# Shaping a minibinder against a response regulator receiver domain

Our target was a Flavobacteriaceae protein containing a response regulator receiver domain. The site was a helical surface mixing hydrophobic and charged side chains.

Here is the target sequence: MAKILIVDDDQTIGFMLKDILEFSGHEITVSQEPRKTKENILKNDIELILLDKLISGVDGTDVCMELKKDESVSQVPILMMSALHNVGEDCKAAGAVDFLSKPFDMETLTNKIDSILQEKESNS

And here is the starting design, an 84-residue minibinder: SKERRELFEFLLEPAIGAAFVVLKKVERRGLDLEESLRRFRRMVRRMFRRHGFSEEEVEEAYRRIMSEKDVRSRIRYLREKFGR

Modelled complex:
Amino acid sequence: MAKILIVDDDQTIGFMLKDILEFSGHEITVSQEPRKTKENILKNDIELILLDKLISGVDGTDVCMELKKDESVSQVPILMMSALHNVGEDCKAAGAVDFLSKPFDMETLTNKIDSILQEKESNS
Amino acid sequence: SKERRELFEFLLEPAIGAAFVVLKKVERRGLDLEESLRRFRRMVRRMFRRHGFSEEEVEEAYRRIMSEKDVRSRIRYLREKFGR
């Protein structure tokens, strides 16, 4: 059970993930506006961000770097997602805890979410 | 239309994946299989209805998920082993 923010400009992907992850017991906020990510984190007490690398012409790695430089939200783990090949190193260099290729396997997504949240609890 | 059928298939793949997640939880946590499948069916309906698919198309989606070879085998195994 966690409060998760999904940042993706594709409504189909965002709401598909919302339906599946809420069924799994999480609380989901969907945003199509990368510029509102910090606002949404603070407003909804977000504990994990699923961030698309390419959002309406905005590079998600830039968003990730900005969030990690901001002390008010830098502690929130970011799992990046992309259909682009070989961008995992770039995502991790931007500060993402992990990367997920599209199209992704829901078991893989669920396992990565659980692993990230488990590590967060162990470090508290 | 072709665009609608492509969207249907796009949603179907992650829904099949979600079925595996559910069945894994049933086995791992000892959940009631039939109740879990009823909840899963409601999620499938919500997901497909949200994107404008008819009740007929929701039924088709659910049938295809349940007919997937590995999903069907896992359900049969759980029913036989745990009597649920």

The binder faced the target with its first two helices, and each variant was built on the running best and compared with it. Nothing here was measured; every structure and outcome was computed.

## 1. Position 47

Introducing M to L at position 47 gave a decline in predicted binding. On the binder's second helix, M47 had rested against target D19 and I20. Leucine touched M16 and D19 instead, and binder A18 also lost I20. New polar contacts, from binder K25 to the target's S24 backbone and binder R46 to target E22, did not compensate. Methionine's longer, flexible chain probably suited this spot better.

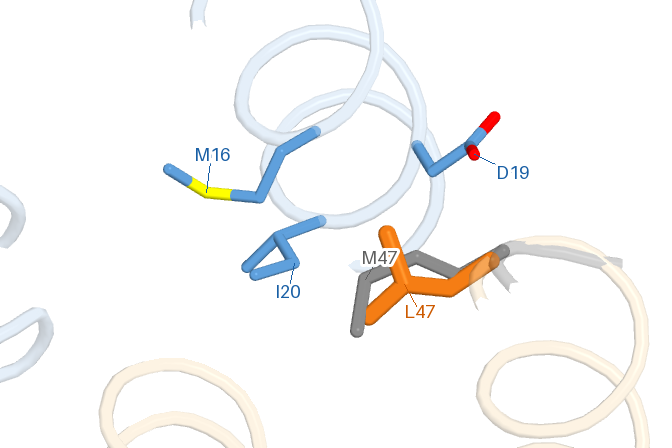
M to L at position 47 beside target M16, D19 and I20, with the old side chain gray, the new one orange and target residues blue. Here and below, any dashes link polar atoms that lie close in one sampled model; the text follows the consensus of the predictions, so the two can differ.

## 2. Position 10

F to M at position 10 was a loss for modelled binding. On the first helix, the phenylalanine had covered target T12 and I13, whereas methionine reached only T12. A broad ring presumably covered this patch better than a narrow chain.

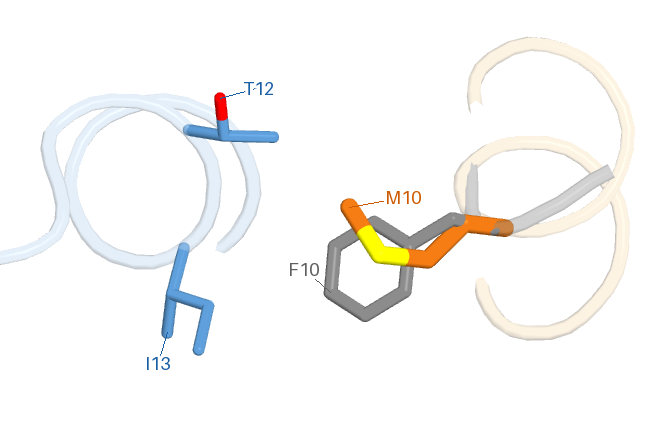
F to M at position 10, with target T12 and I13.

## 3. Position 22

Here's what V to A at position 22 did: it raised predicted affinity. Both side chains touched target F23 from the first helix, so the contacts don't explain the gain. One possibility is that alanine favors a helix more than beta-branched valine does. This variant became the running best.

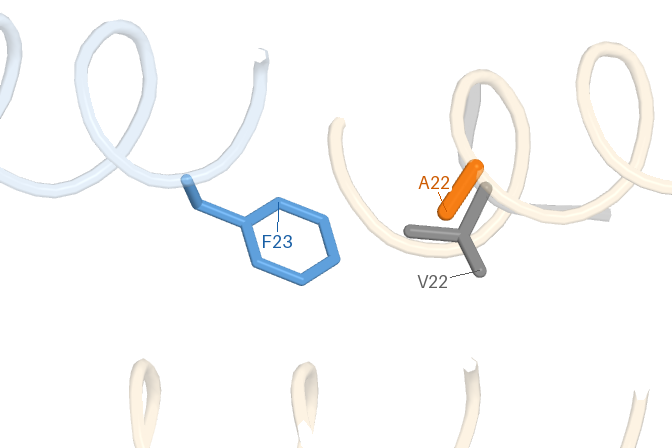
V to A at position 22, with target F23.

## 4. Position 18

Judged against the running best, A to T at position 18 left the predicted hold neither firmer nor looser. Threonine kept alanine's contact with target I20 and added F23, while binder M43 lost I20. There seemed to be room for a little more bulk, but no reward, and alanine stayed.

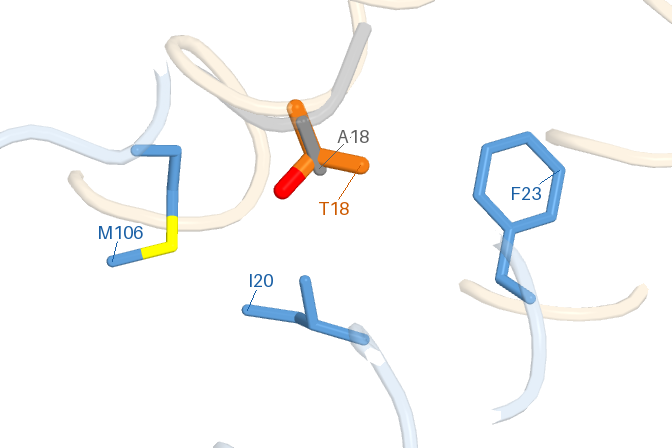
A to T at position 18, with target I20, F23 and M106.

## 5. Position 14

Bottom line on P to A at position 14: predicted binding was essentially unaffected. Proline, in the first helix, had touched target M16 and M106. Alanine kept only M16, while binder F10 gained M16, perhaps an even trade. The mutation was not kept in this round.

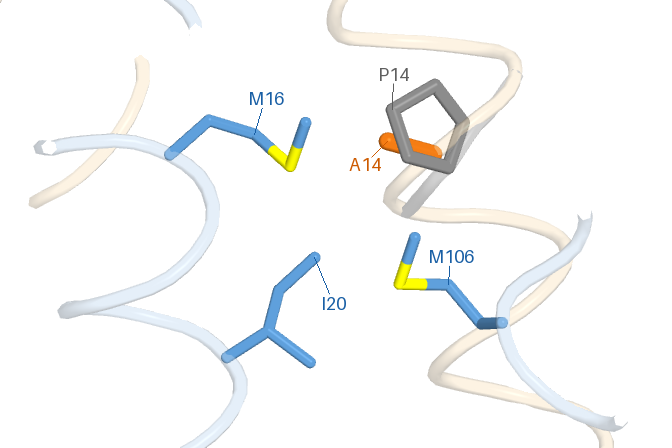
P to A at position 14, with target M16, I20 and M106.

## 6. Positions 7, 24 and 50

The variant with L to G at position 7, K to R at position 24 and R to K at position 50 was predicted to be a much weaker binder than the running best. Glycine gave up a faint contact with target T12. Binder K24's salt bridge to target E107 disappeared, with arginine only grazing N111. Lysine at 50 preserved the contact with target F15 and the salt bridge to D19. The lost bridge and glycine's tendency to loosen helices were both plausible causes, but no mutation was isolated.

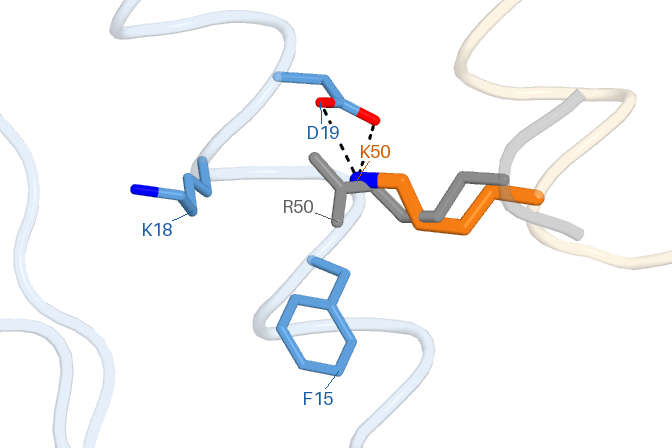
R to K at position 50, with target F15, K18 and D19.

## 7. Position 18

Introducing A to W at position 18 brought a steep decline in predicted binding. Alanine had sat against target I20; with tryptophan, the binder could not be placed reliably, so there were no new contacts to interpret. A space that accepted threonine was probably too tight for a double ring.

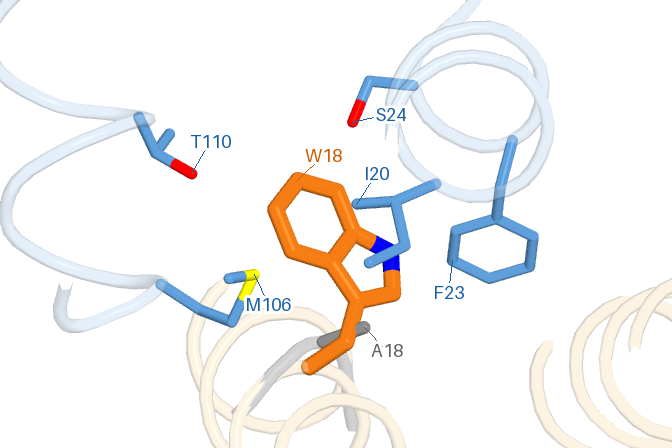
A to W at position 18, with target I20, F23, S24, M106 and T110.

## 8. Position 44

V to L at position 44 was about neutral for computed binding. Neither side chain made lasting contact with the target from this spot on the second helix, which likely explains the indifference. Valine stayed.

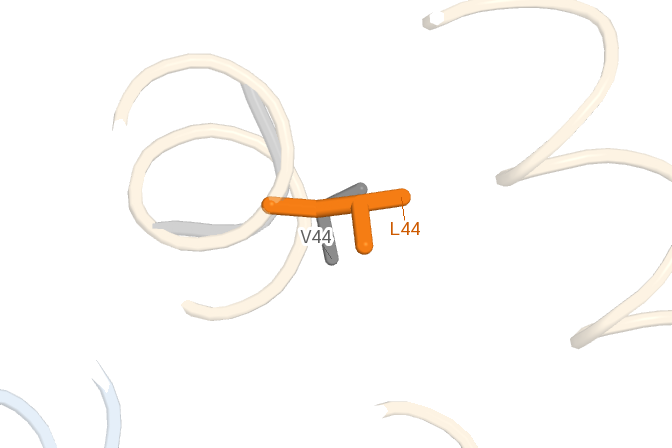
V to L at position 44, with no target residue close enough to be drawn.

## 9. Position 7

What did L to T at position 7 do? It kept predicted affinity about the same. Both residues merely brushed target T12, suggesting that this edge of the interface did not need a large hydrophobic side chain. Leucine stayed.

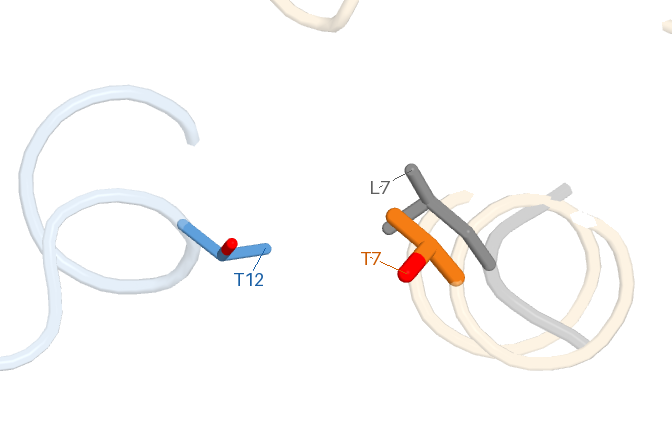
L to T at position 7, with target T12.

## 10. Position 11

With L to Y at position 11, the modelled hold on the target was far looser than the running best's. Leucine had lain against target M16. Tyrosine kept that contact and added T12, but over on the second helix, binder M43 lost target D19. The larger ring may have disturbed how the binder sat, so touching more of the target locally was no guarantee of a gain.

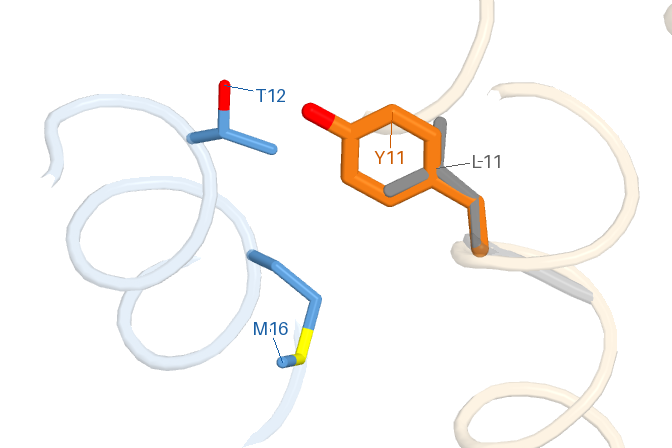
L to Y at position 11, with target T12 and M16.

## 11. Positions 14, 20 and 22

The bottom line on P to A at position 14, F to I at position 20 and A to E at position 22 was improved predicted binding. As before, alanine at 14 gave up target M106, and binder F10 gained M16. Isoleucine at 20 lost a marginal contact with target E107, while binder K24 now lay against E107 as well as forming its salt bridge. Glutamate at 22 still touched target F23, presumably through the hydrocarbon part of its side chain.

The mutation at 14 had been neutral alone, hinting that the gain involved the other two or the combination. All three were carried forward as the new running best.

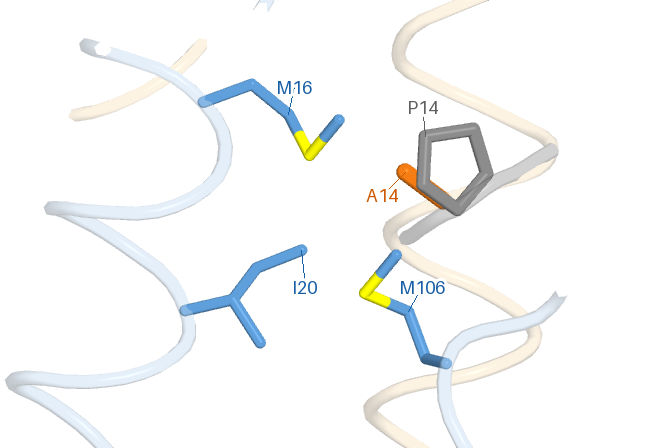
P to A at position 14, with target M16, I20 and M106.

## 12. Positions 14, 22 and 47

Combining A to P at position 14, E to V at position 22 and M to L at position 47 made a far weaker predicted binder than the running best. Proline regained target M106, and valine still touched F23. Leucine kept target M16 and D19 but lost I20. Binder A18 also lost target I20, and binder F10 lost M16. The outcome fitted the earlier single changes at 22 and 47, although the blame could not be apportioned.

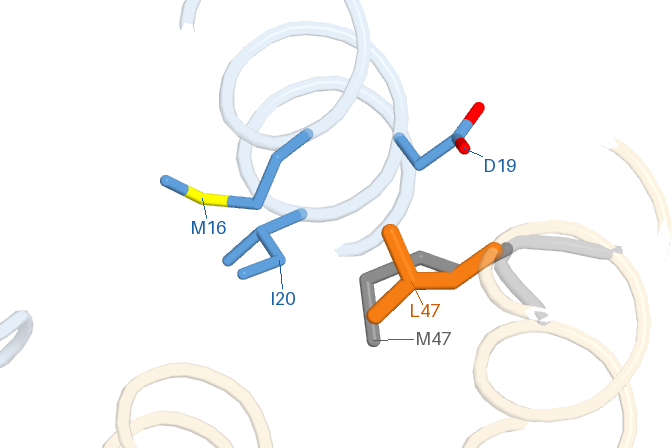
M to L at position 47, with target M16, D19 and I20.

## 13. Position 40

Introducing F to Y at position 40 produced no real shift in predicted binding. Either ring met target F23 from the second helix, and the added hydroxyl apparently neither helped nor interfered. Phenylalanine stayed.

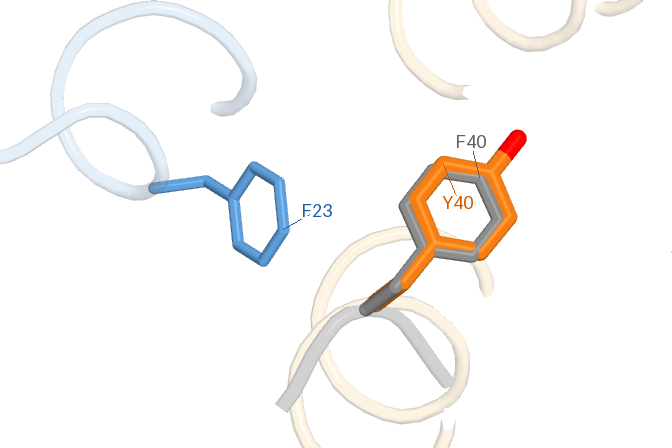
F to Y at position 40, with target F23.

## 14. Position 40

F to P at position 40 was a large loss for modelled binding. Proline scarcely reached target F23, and binder M43 lost target D19. Proline lacks both the aromatic surface and the backbone hydrogen that a helix uses for bonding, so it probably harmed the contact and the helix together.

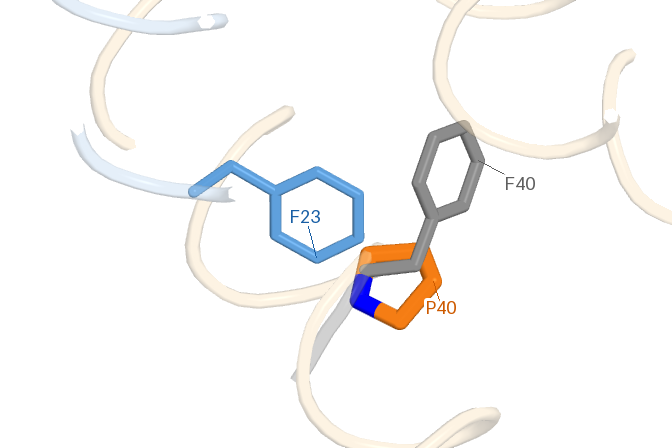
F to P at position 40, with target F23.

## 15. Positions 22, 43 and 47

Here's what E to V at position 22, M to F at position 43 and M to L at position 47 did together: they sharply lowered predicted affinity. Valine kept target F23, and phenylalanine kept methionine's contacts with target D19, I20 and F23. Leucine at 47, however, retained only target M16, and binder A18 again lost I20. That loss accompanied every variant with leucine at 47, so this result said little about phenylalanine at 43 itself.

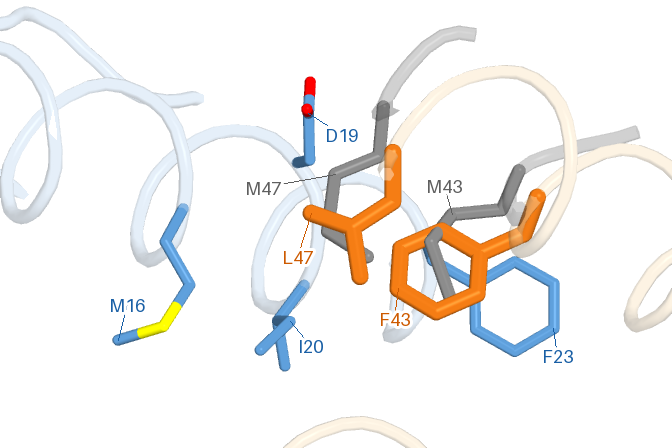
M to F at position 43 and M to L at position 47, with target M16, D19, I20 and F23.

## 16. Positions 21, 22 and 46

Against the running best, V to P at position 21, E to D at position 22 and R to W at position 46 gave a much looser predicted hold. No trustworthy binding arrangement emerged. Previously, binder V21 had touched target M106, E107 and T110, binder E22 had touched target F23, and binder R46 had formed a salt bridge with target D19. Proline and aspartate could have weakened the first helix, and tryptophan could not supply that bridge, but their effects were inseparable.

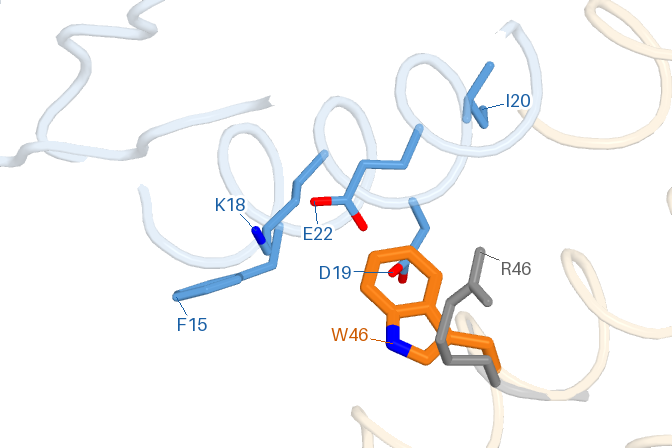
R to W at position 46, laid onto the earlier design's pose, with target F15, K18, D19, I20 and E22.

## 17. Positions 7, 20 and 40

Bottom line on L to R at position 7, I to A at position 20 and F to I at position 40: poorer predicted binding. Position 7 still only skimmed target T12, position 20 stayed clear of the target, and isoleucine at 40 still met target F23. Binder F10 gained target I13 and binder H51 gained F15, but binder M43 lost D19 and I20. Removing the ring at 40 may have unsettled its neighbor M43, though no mutation was tested alone.

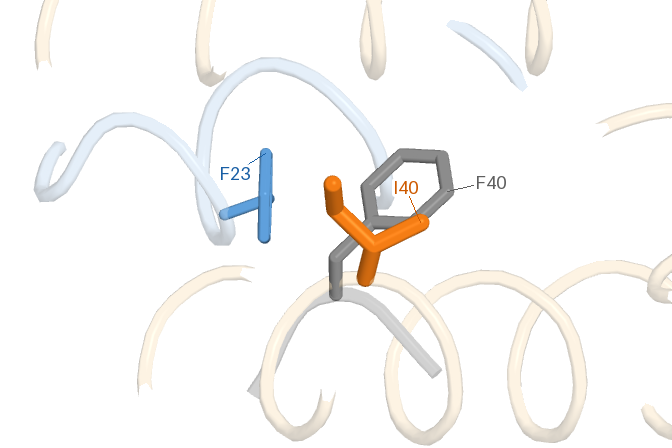
F to I at position 40, with target F23.

## What the predictions favored

The overall best was variant 11, with a confidently modelled interface and far better predicted binding than the start. Its net mutations were P to A at position 14, F to I at position 20 and V to E at position 22.

Here is its sequence: SKERRELFEFLLEAAIGAAIVELKKVERRGLDLEESLRRFRRMVRRMFRRHGFSEEEVEEAYRRIMSEKDVRSRIRYLREKFGR

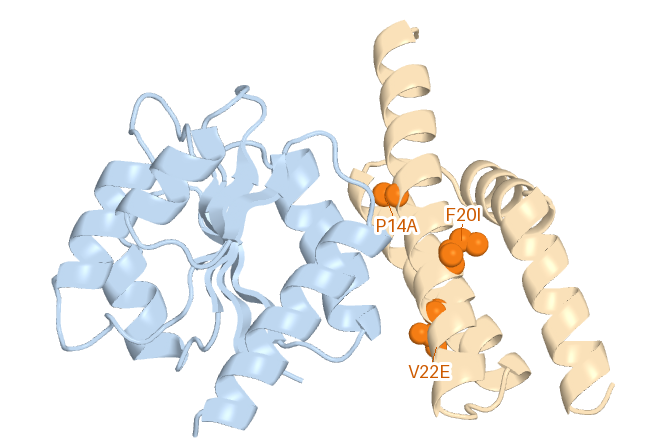
The final complex, with the target pale blue, the binder pale orange and side chains that differ from the start as orange spheres.

So what did this target want? The predictions favored hydrophobic cover across target M16, I20 and F23: on the binder, phenylalanine at 10, leucine at 11, a small residue at 18, an aromatic ring at 40 and methionine at 47. Binder V21 and M43 extended that cover, though neither was changed alone. Around it, the best design paired binder R46 and R50 with target D19, and binder K24 with target E107, suggesting that those positive charges were worth keeping.

At binder position 22, alanine was favored over valine, and glutamate worked in combination. Positions 7, 14 and 44 tolerated the single mutations tried. The predictions argued against large rings at 11 or 18, methionine at 10, proline at 40 and leucine at 47.